# Mutating a nanobody against a DUF2470 protein

A histidine on a loop, in a site otherwise built from helices, is the landmark of this target, a DUF2470 domain-containing protein from Longimonas sp. The binder was a 112-residue nanobody.

Target sequence: MSFTSAAPRIINHMNEDHADALRLYVRAFSDAVPNGPVRMTGINADTMTLHLASSDTTVRIPFDPPLESADDAHMRLVQMVQEARATLDEQSTSPS

Starting nanobody: EVQLVESGGGLVQAGGSLRLSCVASGIVRSLDAMAWYRQPPGNERDWVATIYLDGTKYADSVKGRFTVSRDNAKNTLYLQMNSLEPEDTATYYCWDLWRNIWGQGTLVTVSS

Backbone model:
Amino acid sequence: MSFTSAAPRIINHMNEDHADALRLYVRAFSDAVPNGPVRMTGINADTMTLHLASSDTTVRIPFDPPLESADDAHMRLVQMVQEARATLDEQSTSPS
Amino acid sequence: EVQLVESGGGLVQAGGSLRLSCVASGIVRSLDAMAWYRQPPGNERDWVATIYLDGTKYADSVKGRFTVSRDNAKNTLYLQMNSLEPEDTATYYCWDLWRNIWGQGTLVTVSS
Repeated sequence: MSFTSAAPRIINHMNEDHADALRLYVRAFSDAVPNGPVRMTGINADTMTLHLASSDTTVRIPFDPPLESADDAHMRLVQMVQEARATLDEQSTSPS
Repeated sequence: EVQLVESGGGLVQAGGSLRLSCVASGIVRSLDAMAWYRQPPGNERDWVATIYLDGTKYADSVKGRFTVSRDNAKNTLYLQMNSLEPEDTATYYCWDLWRNIWGQGTLVTVSS
């Protein structure tokens, strides 16, 4: 399935069911601070695009490696939320 | 908060079948990325299967014998286990991949 035809479904699913994950992606994979709602506004093989409502800013987070098809997006987004949690958990533990 | 509770484990003879359930309690919007793992006695947890929105993946050792399904109306994940073998003996756990939450496990013992 092409990304052009699949992107609206992916975006809607993430915004409706996984808004908390979007906040985690911003915290873990960008320098921005999400002080309010985060919404996905775009996705393609190379990046997802997230909008931070409180600061009216846009964050682009790369897929590394790029997605091979739209069918891989859900699995990668699940994988990335797990990576985000691990990253943030390490940051909350003070290095001695 | 969300809790996962597995059930349906027990003693079964080789060649038999069991269906495990994993019920999510609390406020759950969807169970759209869930997994089954198992821990054989004295061993590490092994991946069994993962269900995503777009499909299900199985470990080679269970392909054709185990089937994952979910009922979002009941917030329940199922593992149908057929043609059970003694090496399937383990504590079976469900895992919510989005929330990183594990259940307590349910013991399956397969006798020869």

Residues are numbered sequentially along each chain, without an antibody numbering scheme. All structures and changes in binding here were predicted by computation, and none was observed in an experiment.

The loop histidine, the target's His18, lay between a polar patch (His13, Asp17, His74) and a greasy one (Met14, Ala21, Leu77, Val78, Val81). The nanobody's Asp32, in CDR1, hydrogen-bonded to His13, His18 and His74, while its Arg29 paired with Asp17. From CDR2, Tyr52 and Leu53 leaned on the target helix carrying His74. From CDR3, Trp98 covered the greasy patch and hydrogen-bonded to His18.

In each round, a script mutated the incumbent, the best design so far.

## Round 1: p.Arg29Lys+p.Tyr52Phe+p.Trp98Ile

With p.Arg29Lys+p.Tyr52Phe+p.Trp98Ile, the binder was predicted to hold the target far less tightly. The model could not place it reliably, leaving no new contacts to read. Lysine kept the charge and phenylalanine the ring, but isoleucine had neither tryptophan's breadth nor its ring NH for the target's His18, making it a plausible suspect.

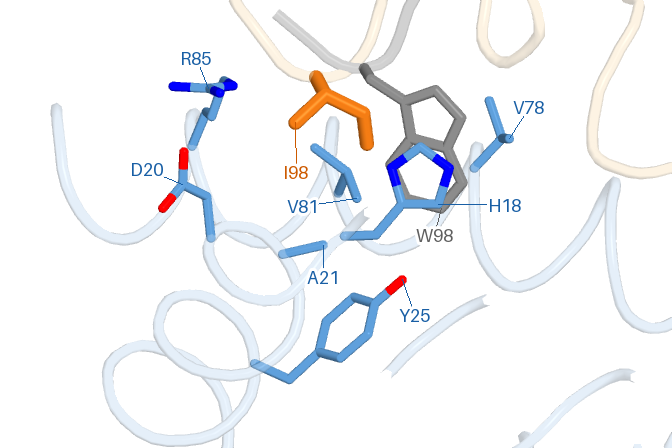
The p.Trp98Ile mutation near target His18, Ala21, Val78 and Val81, with the old side chain gray, the new one orange and target residues blue. Dashes in these pictures mark polar contacts in a single prediction; some don't hold up in repeat predictions, and the text doesn't count them.

## Round 2: p.Asp32Tyr+p.Tyr52Asp+p.Trp98Phe

For p.Asp32Tyr+p.Tyr52Asp+p.Trp98Phe, the computed result was a large loss in binding, again without a dependable pose. A bulky ring replaced the acid among the target's histidines, a charge replaced the ring against its Met75 and Val78, and the tryptophan shrank. Any of these could have been responsible.

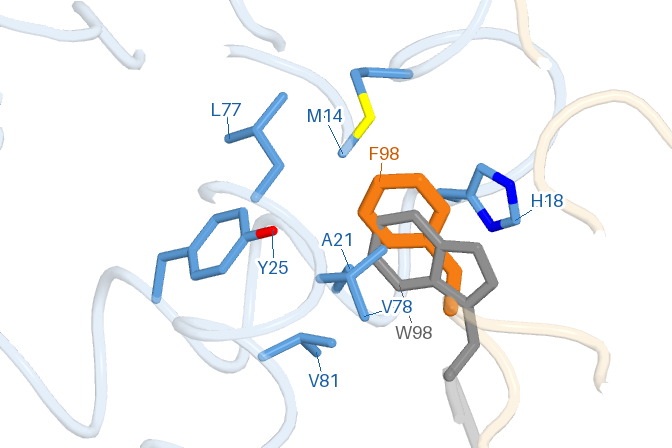
The p.Trp98Phe mutation beside target Met14, His18, Leu77 and Val78.

## Round 3: p.Leu53Thr+p.Trp98Tyr

As for p.Leu53Thr+p.Trp98Tyr, the binder ended up with much weaker predicted binding and no settled position. Leu53 had rested against the target's His13 and His74, and threonine is shorter and more polar. Tyrosine kept position 98 aromatic, but may have fitted the greasy patch poorly. The starting design remained the incumbent.

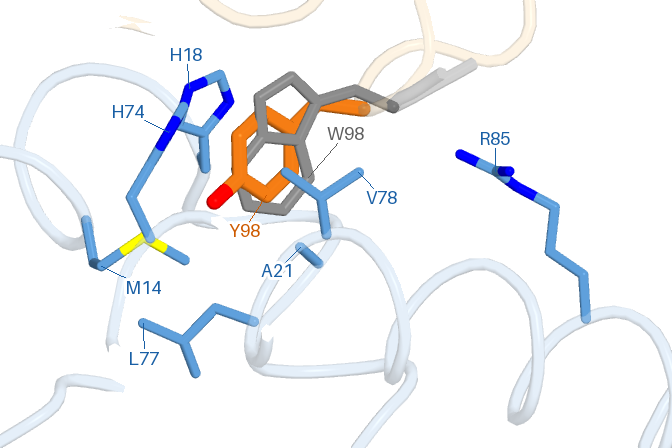
The p.Trp98Tyr mutation with target Met14, His18, His74 and Val78.

## Round 4: p.Asp54Ser+p.Leu97Val

With p.Asp54Ser+p.Leu97Val, the binder was predicted to bind more tightly, and both mutations were carried forward. In CDR3, Leu97 had touched the target's Val78. Valine kept that contact, added Gln82 and hydrogen-bonded through its backbone to Arg85, which the binder's Asn100 now also met. The smaller side chain perhaps let the loop settle closer. In CDR2, serine removed a negative charge that had grazed the target's Asp71, so either mutation could have helped.

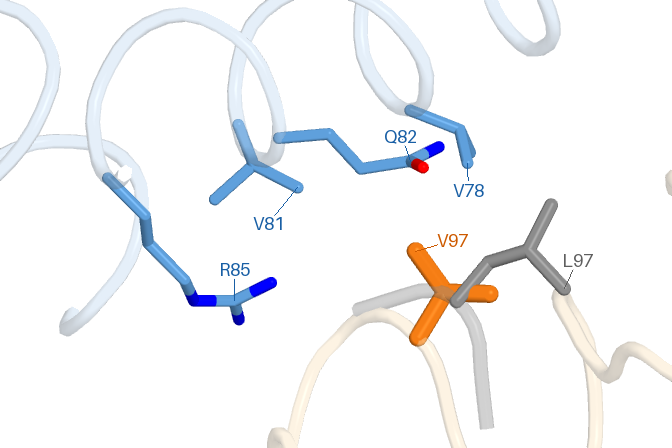
The p.Leu97Val mutation facing target Val78, Val81, Gln82 and Arg85.

## Round 5: p.Tyr52Lys+p.Arg99Glu

Modelled binding of p.Tyr52Lys+p.Arg99Glu fell far below the incumbent's, and no trustworthy complex emerged. Arg99, in CDR3, had only brushed the target's Arg85, whereas Tyr52 had lain across His74, Met75 and Val78. Putting charged lysine on that largely nonpolar surface seemed the likelier problem.

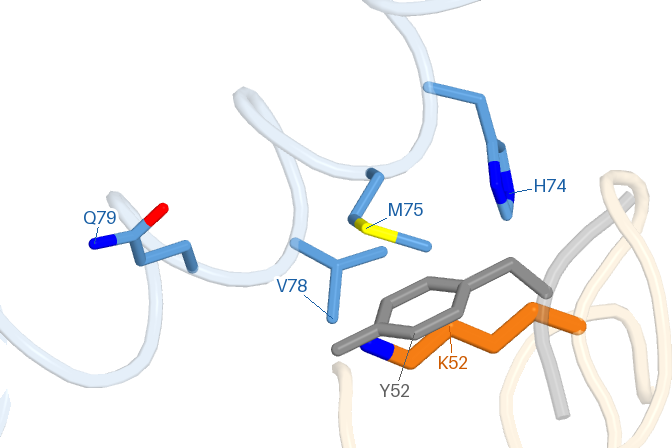
The p.Tyr52Lys mutation next to target His74, Met75 and Val78.

## Round 6: p.Asp32Ile+p.Tyr52Arg+p.Leu53Phe

As for p.Asp32Ile+p.Tyr52Arg+p.Leu53Phe, the binder came out far worse in predicted binding, its placement uncertain. Isoleucine could not reproduce Asp32's hydrogen bonds to the target's His13 and His18. Position 52 again took a charge and position 53 grew bulkier, so the causes could not be separated.

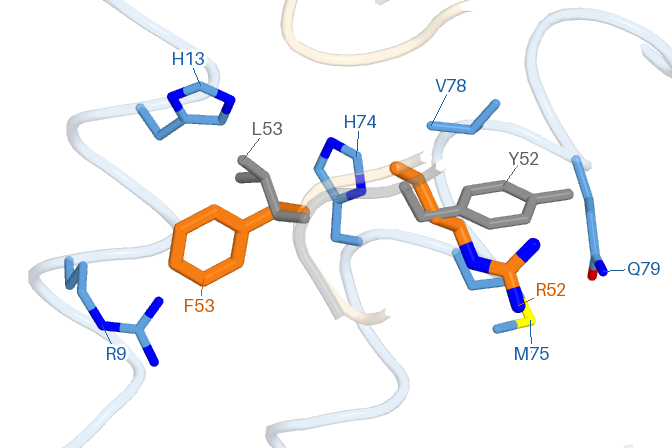
The p.Tyr52Arg and p.Leu53Phe mutations, laid onto the earlier design's pose, near target His13, His74, Met75 and Val78.

## Round 7: p.Asp32Ile+p.Leu53Ile+p.Asn100Asp

With p.Asp32Ile+p.Leu53Ile+p.Asn100Asp, the binder was expected to bind much less tightly, and its pose was unresolved. Aspartate at 100 offered a complementary charge to the target's Arg85. Any benefit was presumably outweighed by losing Asp32's hydrogen bonds, or by reshaping the side chain at 53 against the target's His13 and His74.

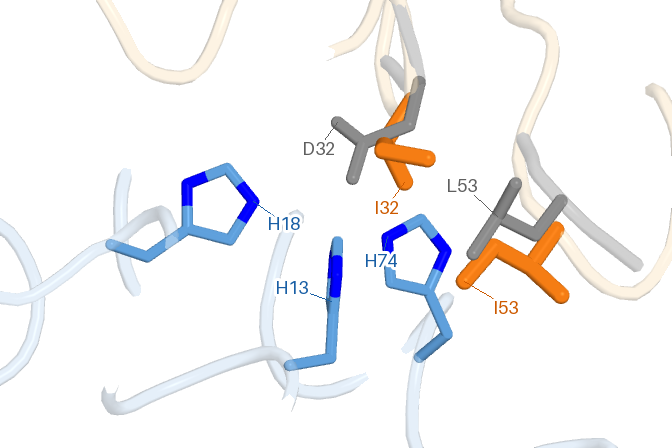
The p.Asp32Ile and p.Leu53Ile mutations by target His13, His18 and His74.

## Round 8: p.Arg29Lys+p.Tyr52Phe

For p.Arg29Lys+p.Tyr52Phe, the prediction was a loss in binding relative to the incumbent. Phe52 preserved tyrosine's contacts with the target's His74, Met75 and Val78. Arg29, however, had formed salt bridges with the target's Glu16 and Asp17, which lysine merely skimmed. Arginine's longer reach and broader charged tip probably mattered, although the missing tyrosine hydroxyl could have contributed.

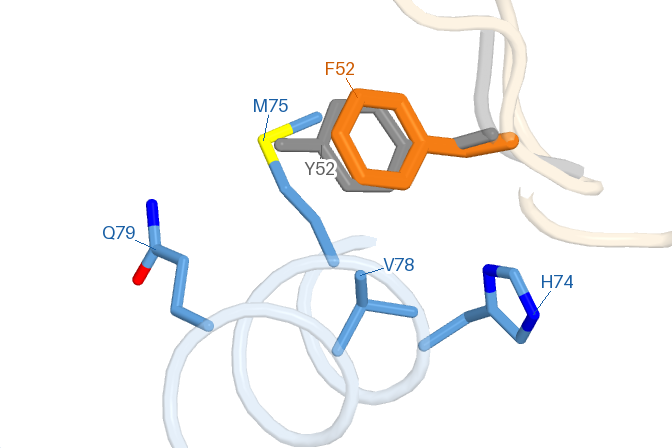
The p.Tyr52Phe mutation against target His74, Met75 and Val78.

## Round 9: p.Ser30Leu+p.Asn100Ser

As for p.Ser30Leu+p.Asn100Ser, the binder ended up binding worse in the model. In CDR1, Ser30 had lightly touched the target's Asp17, and leucine found no lasting partner. Ser100 still met the target's Arg85, as asparagine had. These small contact changes did not clearly explain the loss.

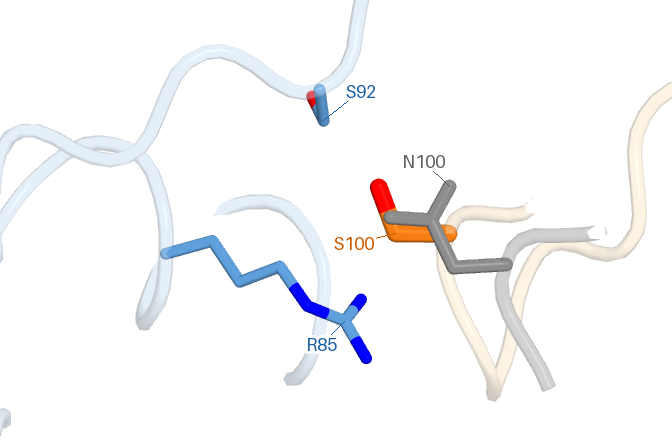
The p.Asn100Ser mutation with target Arg85 and Ser92.

## Round 10: p.Arg29Val+p.Asp32Pro

With p.Arg29Val+p.Asp32Pro, the predicted grip was far weaker, and the model found no convincing arrangement. Valine could not pair with the target's Glu16 and Asp17, nor could proline's side chain hydrogen-bond to its histidines. CDR1 thus gave up its main polar links, and proline may also have distorted the loop.

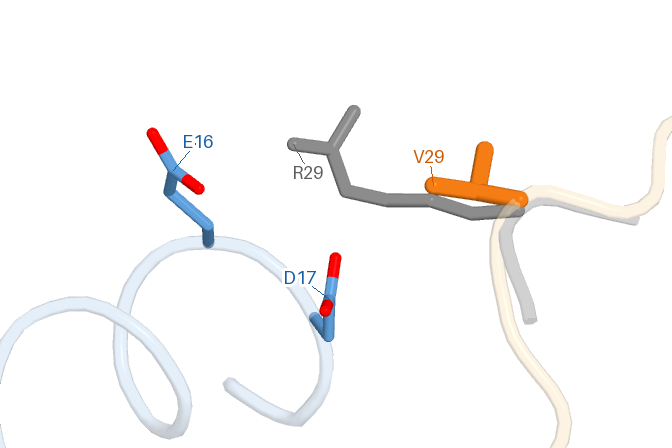
The p.Arg29Val mutation, laid onto the earlier design's pose, near target Glu16 and Asp17.

## Round 11: p.Tyr52Phe+p.Trp98Ile

Computed binding of p.Tyr52Phe+p.Trp98Ile showed a large loss, this time with a readable pose. Phe52 again kept tyrosine's partners. Ile98 still touched the target's His18, Ala21 and Val81 and kept the backbone bond to Arg85, but it lost Met14, Leu77, Val78 and the hydrogen bond to His18. Since Phe52 had been part of a milder loss in round 8, the missing tryptophan was probably the main cause.

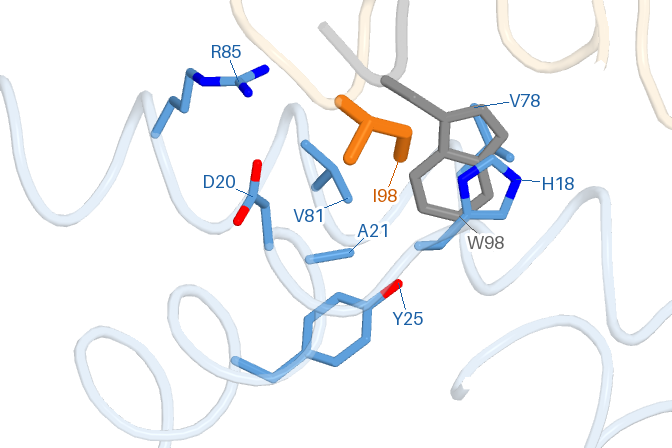
The p.Trp98Ile mutation amid target His18, Ala21, Val78 and Val81.

## Round 12: p.Tyr52Leu+p.Leu53Tyr+p.Val97Leu

As for p.Tyr52Leu+p.Leu53Tyr+p.Val97Leu, the binder finished with far poorer predicted binding. Leu52 no longer reached the target's Val78, and Tyr53 let go of His13. Leu97 touched Met75 and Val78, its backbone bond moving from Arg85 to Gln82. The binder's Arg29 also lost its salt bridge to Asp17, and its Lys57 left Met75, suggesting that the whole interface had shifted.

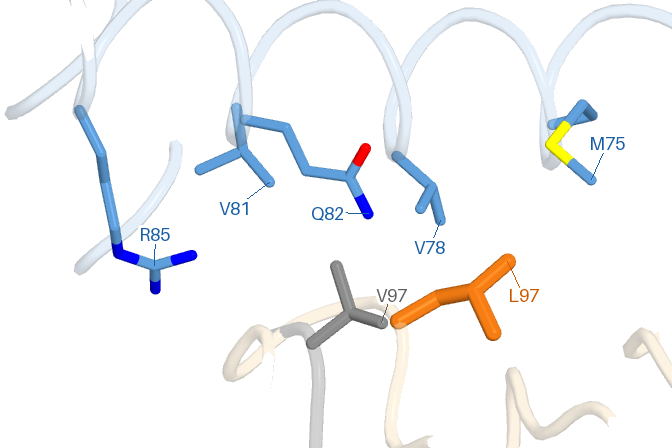
The p.Val97Leu mutation alongside target Met75, Val78, Gln82 and Arg85.

## Round 13: p.Ala33Gly+p.Asn100Asp

With p.Ala33Gly+p.Asn100Asp, the binder appeared in the model to bind more tightly, and it became the incumbent. Asp100 kept asparagine's contact with the target's Arg85 and added a salt bridge. In CDR1, glycine gave up most of Ala33's contact with the target's Val78, yet the binder's Asp32 and Trp98 both came to rest against His74. Removing a methyl group may have allowed a closer approach, though the salt bridge could equally explain the gain.

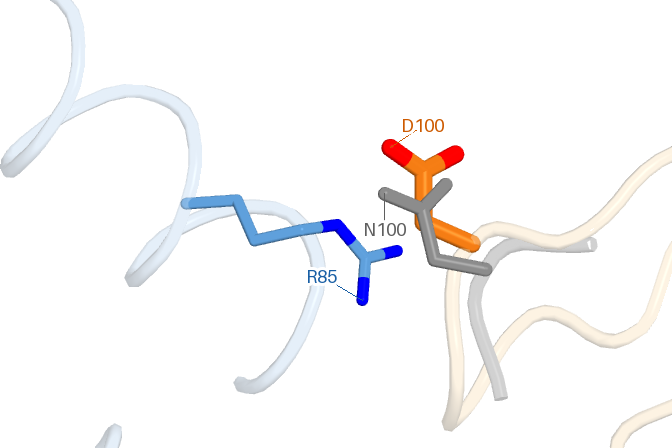
The p.Asn100Asp mutation opposite target Arg85.

## Round 14: p.Leu53Arg+p.Asp100Asn

For p.Leu53Arg+p.Asp100Asn, predicted binding dropped steeply from the incumbent's. Asn100 gave up the salt bridge to the target's Arg85. Arg53 stayed on His74 but left His13 and brought positive charge close to the target's Arg9. The binder's Asp32 also lost its hydrogen bonds to the histidines, so the damage seemed to spread beyond the mutated positions.

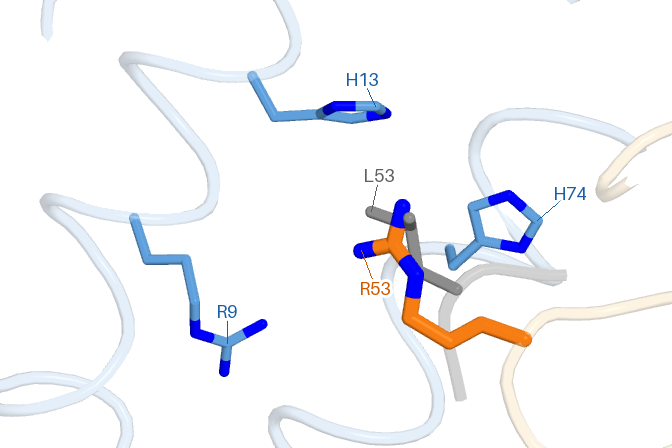
The p.Leu53Arg mutation near target Arg9, His13 and His74.

## Round 15: p.Leu53His+p.Ser54Lys

As for p.Leu53His+p.Ser54Lys, the binder was left with weaker predicted binding. His53 hydrogen-bonded to the target's Arg9, and Lys54 made firmer contact with Asp71 than serine had. But position 53 again lost His13, and the binder's Asp32 again lost its histidine hydrogen bonds. Leucine may help hold that arrangement together, a role the new peripheral contacts apparently could not offset.

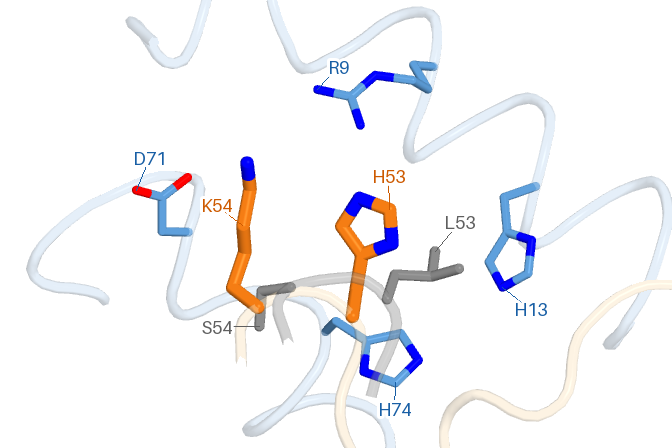
The p.Leu53His and p.Ser54Lys mutations with target Arg9, His13, Asp71 and His74.

## Round 16: p.Asp32Glu+p.Lys57Asn+p.Arg99Ile

With p.Asp32Glu+p.Lys57Asn+p.Arg99Ile, the binder was computed to bind more tightly, and all three mutations were kept. Glu32 retained the hydrogen bonds to the target's His13, His18 and His74, and the longer side chain also nestled against His13, though its charge remained near Asp17. The binder's Arg29 gained contact with His18. Asn57 loosened lysine's contact with the target's Met75, while Ile99 removed a positive charge beside Arg85. Better packing and less repulsion were both plausible explanations.

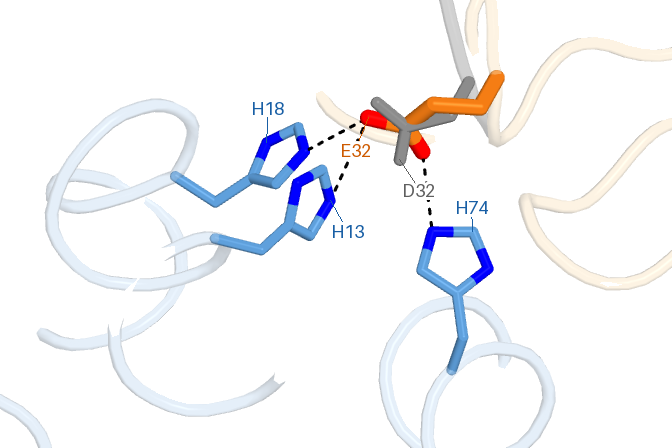
The p.Asp32Glu mutation among target His13, His18 and His74.

## Round 17: p.Arg29Ser+p.Val97Asn+p.Ile99Tyr

The predicted result for p.Arg29Ser+p.Val97Asn+p.Ile99Tyr was a large loss in binding, with no credible pose. Serine was probably too short to replace Arg29 along the target's Asp17 and His18, and asparagine put a polar group where valine had met Val78. Ile99 had made little contact, so tyrosine's part was unclear.

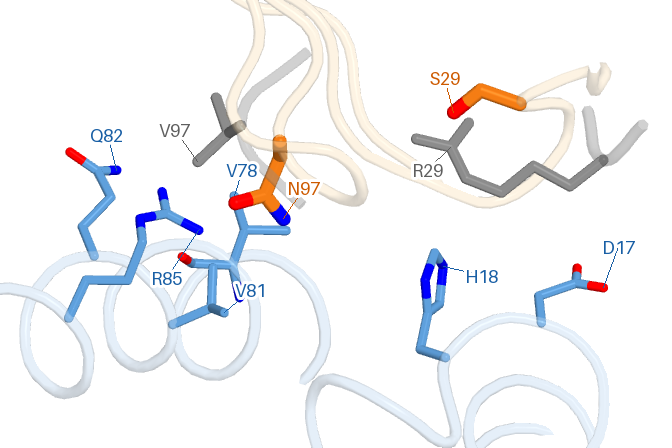
The p.Val97Asn and p.Arg29Ser mutations, laid onto the earlier design's pose, near target Asp17, His18, Val78 and Gln82.

## Round 18: p.Glu32Asp+p.Ser54Pro+p.Val97Ala

As for p.Glu32Asp+p.Ser54Pro+p.Val97Ala, the binder ended up below the incumbent in predicted binding. Asp32 kept the hydrogen bonds but lost the snug fit against the target's His13. Ala97 only grazed Val78 and Gln82 and dropped the backbone bond to Arg85, and the binder's Asp100 lost its salt bridge. Pro54 touching the target's Asp71 and Ser30 bonding to its Asp17 evidently did not compensate.

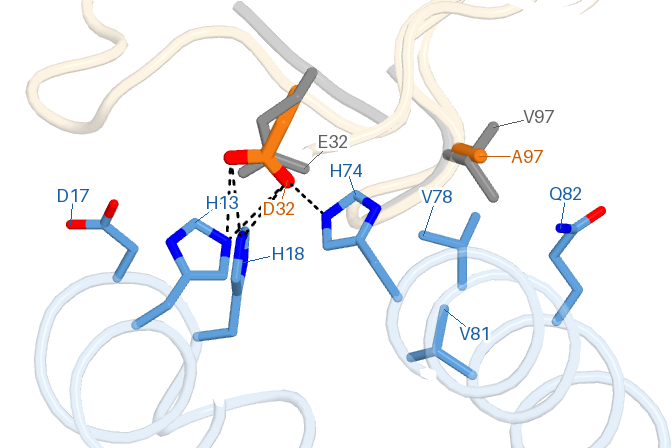
The p.Glu32Asp and p.Val97Ala mutations with target His13, His18, His74, Val78 and Gln82.

## The final design and what the target wants

The best design came from round 16 and carried p.Asp32Glu+p.Ala33Gly+p.Asp54Ser+p.Lys57Asn+p.Leu97Val+p.Arg99Ile+p.Asn100Asp. It was predicted to bind far better than the start, with a confidently modelled interface.

Final nanobody: EVQLVESGGGLVQAGGSLRLSCVASGIVRSLEGMAWYRQPPGNERDWVATIYLSGTNYADSVKGRFTVSRDNAKNTLYLQMNSLEPEDTATYYCWDVWIDIWGQGTLVTVSS

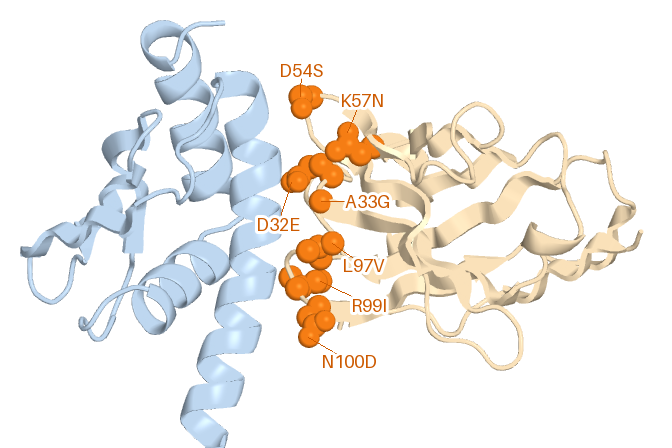
The final complex, with the target pale blue, the binder pale orange and side chains that differ from the start as orange spheres.

The predictions favored tryptophan at binder position 98, spanning the target's greasy patch and hydrogen-bonding to His18, and an acid at 32, glutamate in the best design, among His13, His18 and His74. Around these they favored Arg29 beside the target's Asp17, Tyr52 over Met75 and Val78, and Leu53 against His13 and His74. In CDR3, the preferred design set Trp95 against the target's Gln82, a compact valine at 97 against Val78, and aspartate at 100 opposite Arg85.

Because mutations always came in groups, these preferences are inferences. The predictions argued against shrinking Trp98, removing the acid at 32, putting a charge at 52, or replacing Arg29 or Leu53, particularly when a new contact at the rim came at the expense of the hydrogen bonds to the target's histidines.